# Tuning a minibinder against a C-type lectin domain

The target is a C-type lectin domain-containing protein from Neognathae, and the sequence here may be a single domain of it.

Target sequence: LINSSLFDKTCYFFSSTTKPWLGAKEFCANFNSHLAIVNTEQENKFLANHIMDNRVFWLGLTDMHTEGNWQWVDGSILSLAFWNSGEPNNVGHEGEDCATIYSSGRWNDATCSNAETWVCERSC

Starting minibinder: RRVEALSEVQNSDDPDLIIDALEALVEEYRDSSSSEMRSLVFKVEFMVAEFAEDMPGNEEILEEIRRFAREVQARLDELLAQ

Predicted structure:
């Protein structure tokens, strides 16, 4: 509950429970917010610094519309990325993937139906 | 209706009293000119929603709500003292 969750006029909520990606997206939307969109390296580091354990957090990024074409929840196409080495992969997965962020600031793809913690953001 | 201030109910045995006070805090400061206050109540708004989803069948939820309420009150006190 400290000021560190406010970055560049954007407020962030890091969940304490888990949801599938679509459930997390809907949760954020119910509060005039959206799953976090990473626009800069500085924003990515800010988010990572708020992750204190081994949990991963959903970002607002998915390739569910066209396999292999990652798109943010605002419709923009992925350009700046921080994938972990060897990611994204689809090994053992079929269908839709969604992005998670670790405390390291690196991203993994995961099956969108997995239950993970998530980050909502809104201008404030 | 009239709800009690968070400072009065933060250790209550009734989680609904605490949640009602938290919701009132959100309504009071949602449009505050302080970005730090808006960030606080943004998080409170989401946490109240998470508590409501977890309350059924969760015997430990009352202590979780109390801990959160104490943290919110402490932060509110800091911000109001500025």
């Amino acid at each position: 509950l400290i000021n560190s969750s406010l970055f560049d006029k954007t407020c962030y909520f890091f969940s304490s429970t888990t949801k599938p990606w679509l459930g997390a997206k809907e949760f954020c939307a119910n509060f005039n917010s959206h799953l976090a969109i990473v626009n800069t390296e500085q924003e990515n580091k800010f988010l990572a610094n708020h992750i204190m354990d081994n949990r991963v957090f959903w970002l607002g990024l998915t390739d569910m519309h066209t396999e292999g074409n990652w798109q943010w929840v605002d419709g923009s196409i992925l350009s700046l990325a921080f994938w972990n080495s060897g990611e994204p992969n689809n090994v053992g997965h079929e269908g839709e993937d969604c992005a998670t962020i670790y405390s390291s600031g690196r991203w993994n793809d995961a099956t969108c139906s997995n239950a993970e913690t998530w980050v909502c953001e809104r201008s404030c | 209706r009239r709800v009690e201030a968070l400072s009065e109910v933060q250790n209550s045995d009734d989680p609904d009293l605490i949640i009602d006070a938290l919701e009132a805090l959100v309504e009071e400061y949602r449009d505050s000119s302080s970005s730090e206050m808006r960030s606080l109540v943004f998080k409170v708004e989401f946490m109240v929603a998470e508590f409501a989803e977890d309350m059924p069948g969760n015997e430990e939820i009352l202590e979780e709500i109390r801990r959160f309420a104490r943290e919110v009150q402490a932060r509110l006190d800091e911000l109001l003292a500025q």

Every structure and every statement about binding below comes from computational prediction, and none from measurement.

## The middle of helix 2

The first trial is K43Q. Seemingly, this variant's predicted affinity for the target is higher than that of the parent sequence, meaning the best design so far. In the binder's second helix, Lys43 hydrogen bonds to target Ser5 and the backbone of target Ile2. Gln43 keeps the Ser5 bond, trades the other for one to the backbone of target Tyr12, and rests against target Phe13. A neutral amide can both donate and accept hydrogen bonds, which may suit this strand better than lysine's charged tip. K43Q is carried forward.

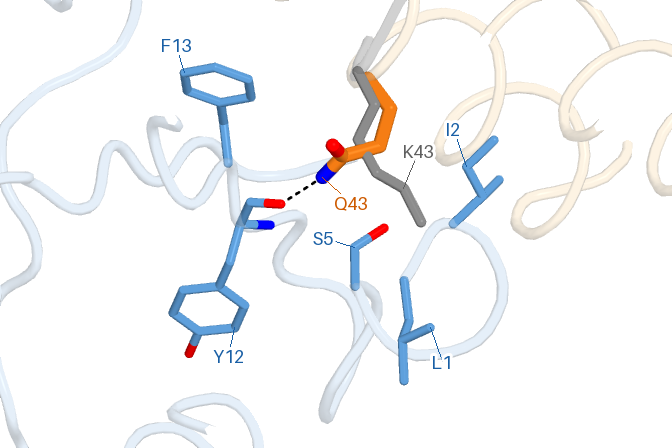
K43Q, with the old side chain in gray, the new one in orange, and target residues including Ile2, Ser5, Tyr12 and Phe13 in blue. Each close-up shows one of several predicted models, with close polar atoms joined by dashes; only those that persist from model to model count as bonds in the text.

For the F42W variant, we'd expect binding to be weaker than the parent sequence's. Binder Phe42 sits against target Cys11, Tyr12, Phe13 and Arg122. Tryptophan reaches more of the surface and hydrogen bonds to the backbone of target Phe31. Meanwhile, binder Gln43 loses its bond to target Ser5, binder Glu45 its salt bridge to target Arg122, and binder Ala49 its contact with target Phe27. The bigger ring appears to gain at its neighbors' expense, and Phe42 stays.

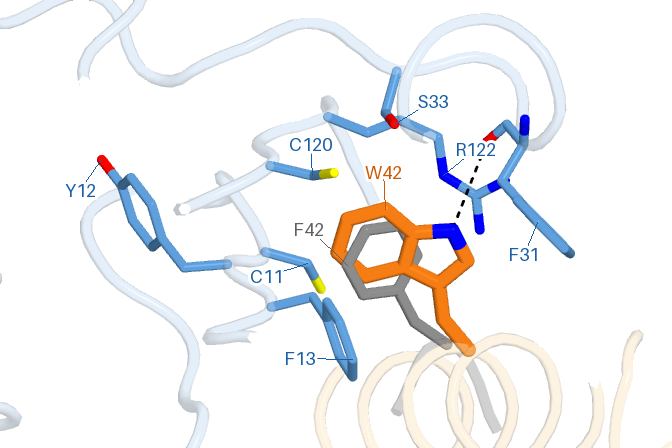
F42W beside target Cys11, Tyr12, Phe13, Phe31 and Arg122.

Should F46H, M47E and E50D be adopted together, the target is predicted to be held more weakly. Binder His46 keeps the old ring's contacts with target Phe13, Phe27, Phe31 and Cys120 and adds a hydrogen bond to target Ser33. Binder Glu47 still meets Phe13 and bonds to target Ser16. Binder Asp50 keeps bonds to the target's Ser16–Thr17 loop but, being shorter than glutamate, no longer reaches target Phe13, Ser15 or Phe27. Either that lost reach or the cost of burying polar groups could be responsible.

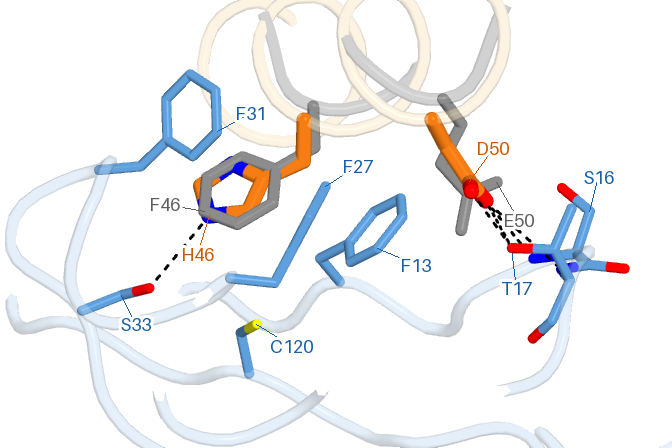
E50D and F46H with target Phe13, Ser16, Thr17, Phe27, Phe31 and Ser33.

## The polar loop and the aromatic patch

Quick pass on E50Y: it seems to hurt predicted binding. Binder Glu50 lies along target Phe13, Ser15 and Phe27 while hydrogen bonding to target Ser16 and Thr17. Tyrosine only leans on Thr17, and binder Ala49 loses touch with Phe27. A carboxylate is well suited to a loop offering hydroxyls and backbone NH groups, and a bulky phenol probably cannot fill that role.

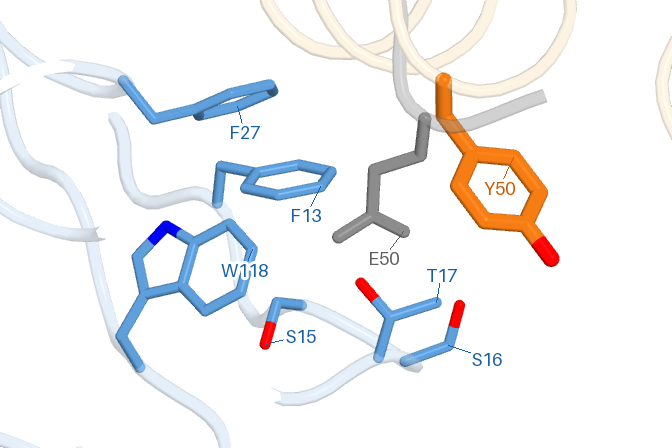
E50Y beside target Phe13, Ser15, Ser16, Thr17 and Phe27.

The E53Y variant's modelled affinity appears lower than that of the parent sequence. Binder Glu53, a turn further along helix 2, forms a salt bridge with target Lys19 and touches target Phe27. Tyrosine finds no lasting contact, so the likely cost is a charge pair given up for nothing in return.

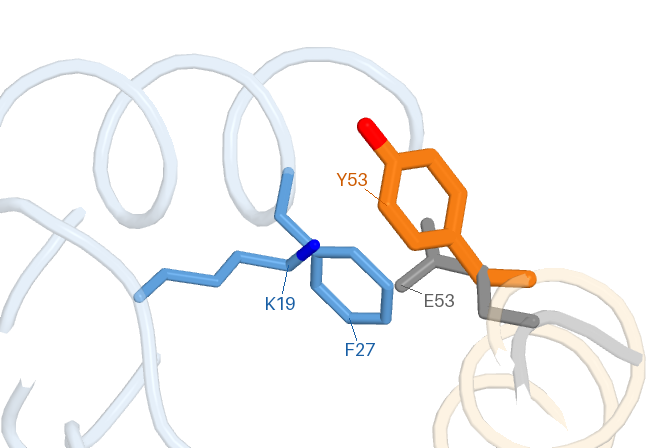
E53Y with target Lys19 and Phe27.

For F46G, we'd expect binding to be far stronger than the parent sequence's. That is surprising, since binder Phe46 nestles among target Phe13, Phe27, Phe31 and Cys120, while glycine only grazes Phe13 and Phe27. The gains come elsewhere on the helix: binder Arg38 settles against target Cys124, binder Ser39 bonds to the backbone of target Ser5, and binder Phe42 reaches target Ser33.

One reading is that the ring props the helix away from the target's aromatic patch, and removing it lets the rest seat better. Glycine usually costs a helix some stability, but here the fit may outweigh that. F46G joins K43Q in the parent sequence.

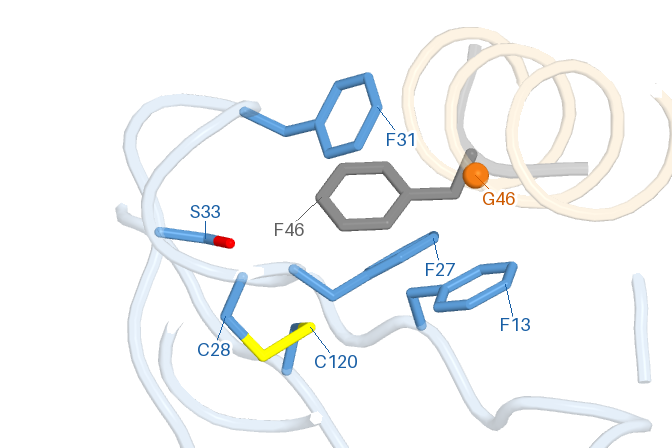
F46G facing target Phe13, Phe27, Phe31 and Cys120.

Should E4I, G46I and L62V be adopted, we'd predict a weaker hold on the target. Binder positions 4, in a loop, and 62, in helix 3, have no regular target contact before or after. Ile46 touches target Phe13, Phe27 and Phe31, but the binder loses Ser39's bond and Gln43's packing at target Ser5, as well as Phe42's contact with target Glu121. This fits the idea that bulk at 46 gets in the way, although the other mutations could matter through the binder's own fold.

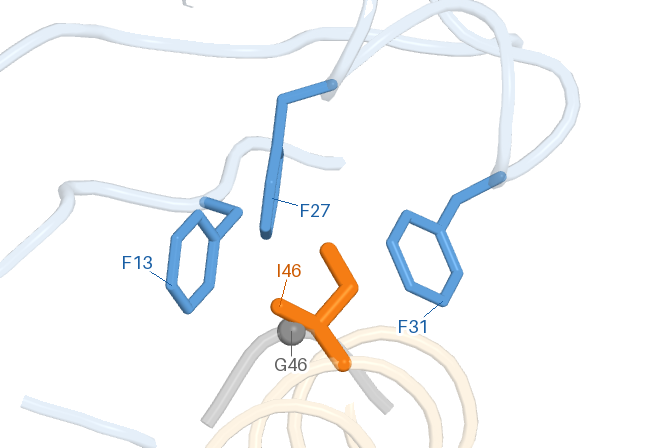
G46I facing target Phe13, Phe27 and Phe31.

A quick look at E53P: it seems to weaken computed binding. The salt bridge to target Lys19 disappears. Some packing appears elsewhere, including binder Phe51 on target Thr17, but binder Met47 leaves target Phe13 and binder Glu50 loses a hydrogen bond to target Ser16. Proline may distort the helix, though the missing charge pair is what this mutation shares with E53Y.

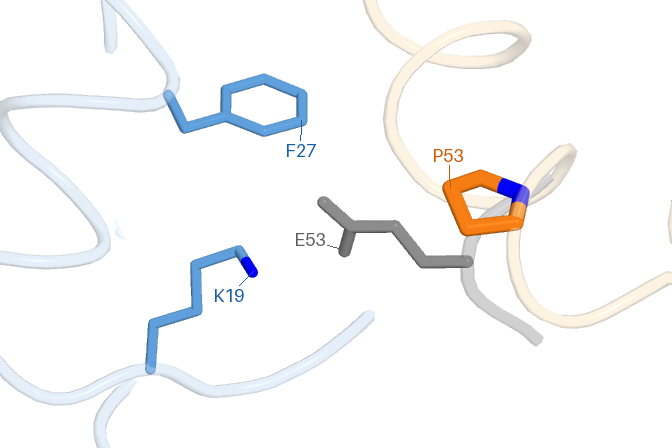
E53P with target Lys19 and Phe27.

With S39N, G46F and A49Y together, predicted affinity looks far lower than that of the parent sequence. Binder Asn39 replaces serine's bond to the Ser5 backbone of the target with bonds to that residue's side chain and the target's Ile2 backbone, and touches target Leu6 and Cys11. Binder Phe46 returns to the aromatic patch, and Tyr49 meets target Phe27 and Phe31, as alanine did. Yet binder Phe42 loses target Cys120 and Glu121. Undoing F46G is a likely contributor, and a second ring at 49 may add to the crowding, but this trial cannot separate the three.

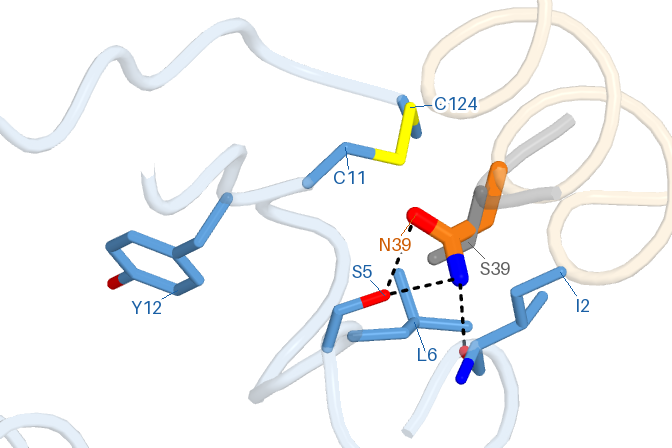
S39N among target Ile2, Ser5, Leu6 and Cys11.

## Helix 3 and the length of helix 2

For the E71D variant, we'd expect binding on par with the parent sequence's. Binder position 71, in helix 3, only brushes target Ile2 with either acid, so shortening it changes little. Glu71 is retained.

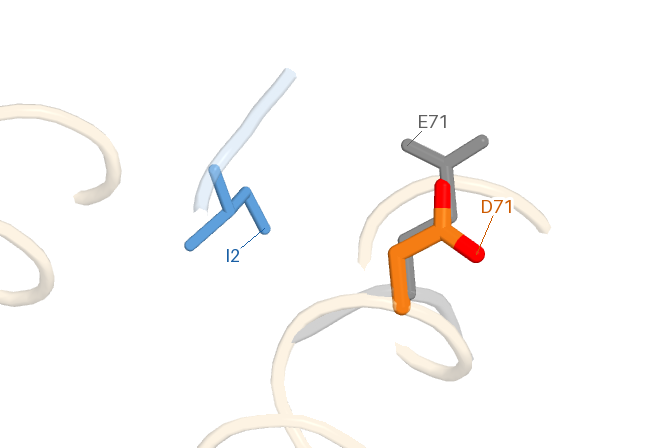
E71D near target Ile2.

Should S35E, R38G and Q43N be adopted, the target is expected to be held far more weakly. Binder position 35, early in helix 2, touches target Leu6 either way. Gly38 gives up arginine's packing and backbone hydrogen bond at Cys124, the last residue of the target chain. Asn43 still bonds to the backbone of target Tyr12 but falls short of target Ser5 and Phe13. Binder Phe68 and Arg75 also come away from target Ile2. Lost reach at 38 and 43 is a plausible cause, with neither mutation tested alone.

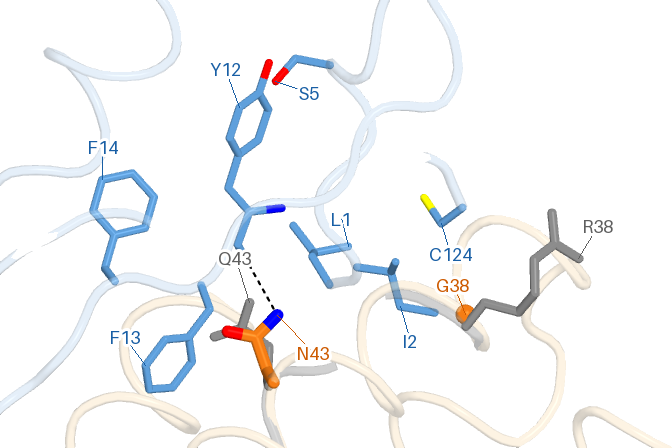
Q43N and R38G with target Ile2, Ser5, Tyr12, Phe13 and Cys124.

Quick pass on E50T: it seems to hurt predicted binding badly. Threonine touches target Phe27 and Trp118 but makes none of glutamate's hydrogen bonds to target Ser16 and Thr17. The losses spread, as binder Met47 leaves target Phe13 and binder Phe68 and Arg75 leave target Ile2. This suggests that Glu50's grip on the loop helps position the whole binder.

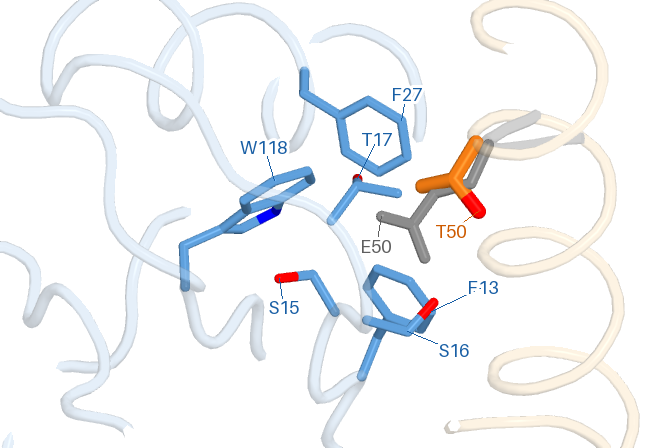
E50T beside target Ser16, Thr17, Phe27 and Trp118.

Seemingly, the E50F variant's computed affinity is far below that of the parent sequence. The binder docks in a different way, with Phe50 against target Cys11, Tyr12, Phe13, Phe31, Ser33, Cys120 and Arg122, largely the site that binder Phe42 normally fills. Without the carboxylate to hold the loop, the new ring may be drawn to this more hydrophobic surface. One well-packed residue says little about the interface as a whole.

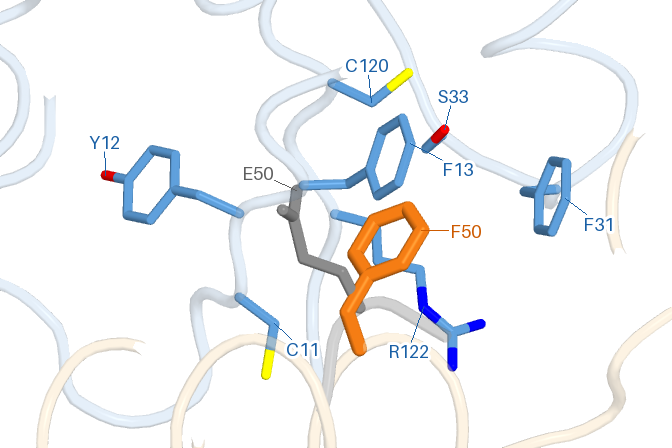
E50F, with the old binder laid onto the new pose, by target Cys11, Tyr12, Phe13, Phe31 and Arg122.

For E71L, we'd expect much weaker binding than the parent sequence's. Leucine loses glutamate's faint contact with target Ile2, and the binder shifts on the target. Despite some new packing elsewhere, binder Gln43 loses its packing on target Ser5 and its bond to the backbone of target Tyr12, and binder Met47 leaves target Phe13. Position 71 may prefer a polar residue, but its own contacts don't explain so large an effect.

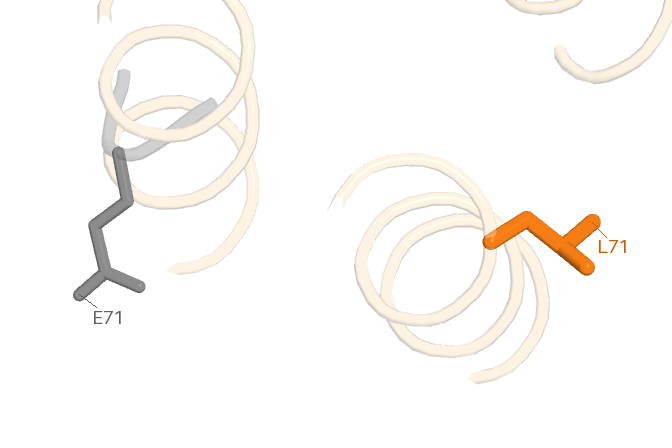
E71L, with the old binder laid onto the new pose and no target residue close enough to draw.

Should E36S, F42Y and E71N be adopted, the modelled hold on the target weakens. Binder Ser36 and Asn71 lose light contacts with target Leu6 and Ile2, respectively. Binder Tyr42 hydrogen bonds to target Ser33 and touches target Phe31, but gives up target Cys120 and Glu121, while binder Ser39 loses its bond to target Ser5. The added hydroxyl may nudge the ring out of place, though the blame could be shared.

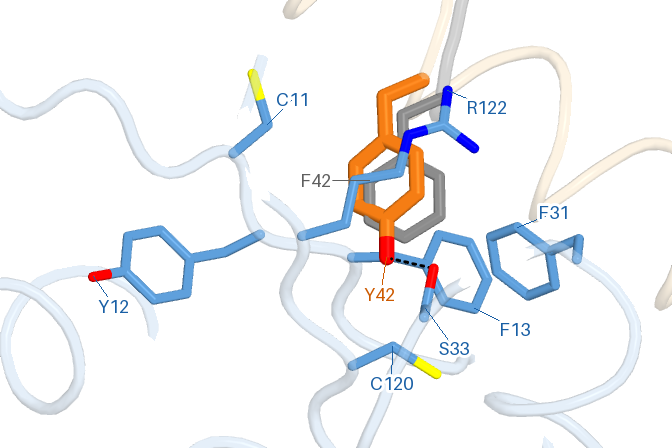
F42Y among target Cys11, Tyr12, Phe13, Phe31, Ser33 and Arg122.

A quick look at S35P, A49G and E71Q: together they seem to help predicted binding. Binder Pro35 keeps serine's contact with target Leu6, Gly49 only skims target Phe27 and Phe31 where alanine pressed on them, and Gln71 still brushes target Ile2. Binder Glu36 now rests on Leu6, and Glu50 swaps a hydrogen bond to target Ser16 for packing. Proline often suits the first turn of a helix, and trimming position 49 echoes F46G, but no single mutation can take the credit. All three enter the parent sequence.

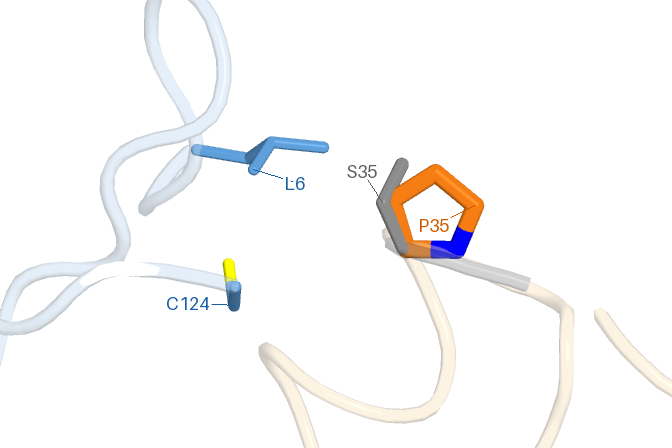
S35P with target Leu6 and Cys124.

## Along helix 2 and into the adjoining loop

The M55P variant's predicted affinity seems about the same as that of the parent sequence. At this far end of helix 2, neither methionine nor proline keeps contact with the target. Binder Glu50 regains its hydrogen bond to target Ser16 with no clear benefit, and the mutation is not kept.

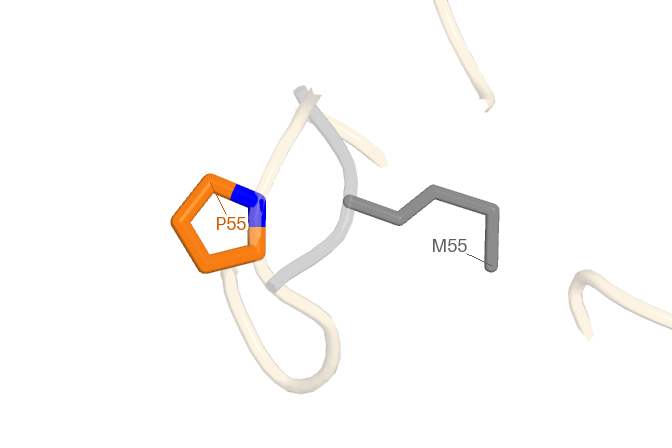
M55P, with no target residue close enough to draw.

For the M47I variant, we'd expect binding to be weaker than the parent sequence's. Binder Met47 spans target Phe13 and Ser16, whereas isoleucine reaches only Phe13. Binder Glu50 again recovers its Ser16 bond, without making up the difference. Methionine's long, flexible chain probably follows this surface better than a shorter, branched one.

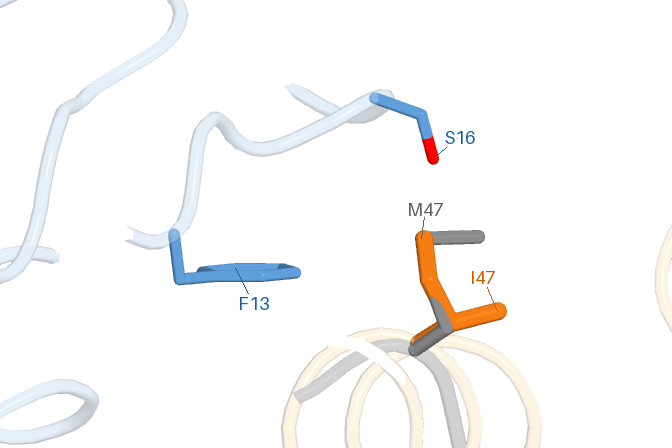
M47I beside target Phe13 and Ser16.

Should E59P be adopted, the target is predicted to be held about as tightly as before. Position 59 lies in a binder loop, and neither residue engages the target, which fits the neutral result. The parent sequence stays as it is.

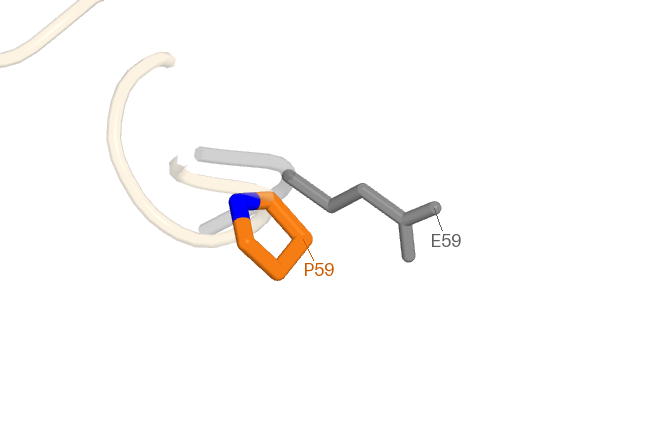
E59P, with no target residue near enough to be shown.

## The whole interface

The best design overall carries S35P, K43Q, F46G, A49G and E71Q. Its interface is modelled with confidence, and it is predicted to bind far better than the starting minibinder.

Final sequence: RRVEALSEVQNSDDPDLIIDALEALVEEYRDSSSPEMRSLVFQVEGMVGEFAEDMPGNEEILEEIRRFARQVQARLDELLAQ

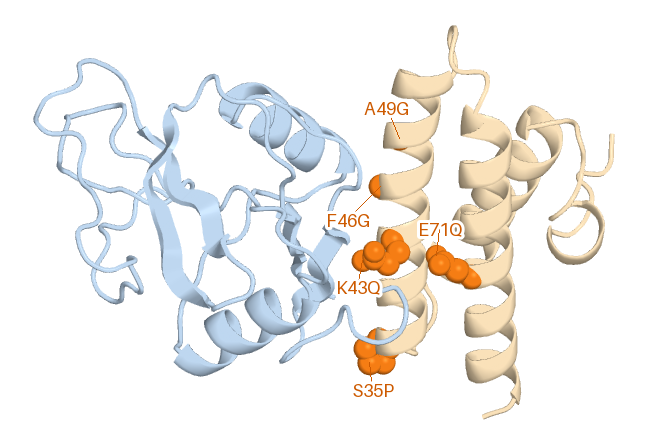
The final complex, with the target in pale blue, the binder in pale orange, and side chains that differ from the start as orange spheres.

The predictions favor a binder whose second helix carries most of the interface. At binder position 42 they favor phenylalanine, set against the target's Cys11–Phe13 and Cys120–Arg122 strands, over the bulkier tryptophan. At 50 they favor glutamate, with the length and the carboxylate to hydrogen bond to the target's Ser16–Thr17 loop. Tyrosine there lowers predicted binding, and threonine or phenylalanine lowers it sharply.

Around these, the favored binder side chains are long and flexible: glutamine at 43 for target Ser5 and Tyr12, methionine at 47 for target Phe13 and Ser16, and glutamate at 53 for target Lys19. The best design also pairs binder Arg38 with target Cys124, binder Glu45 with target Arg122, binder Pro35 and Glu36 with target Leu6, and binder Phe68 and Arg75 with target Ile2, though none of these is tested alone. Position 71 seems best left polar.

Opposite target Phe27 and Phe31, the predictions favor leaving room, with glycine at binder position 46 and, less certainly, at 49. They argue against meeting that aromatic patch with a ring at 46, against giving up the glutamates at 50 and 53, and against enlarging one side chain at the cost of its neighbors' contacts.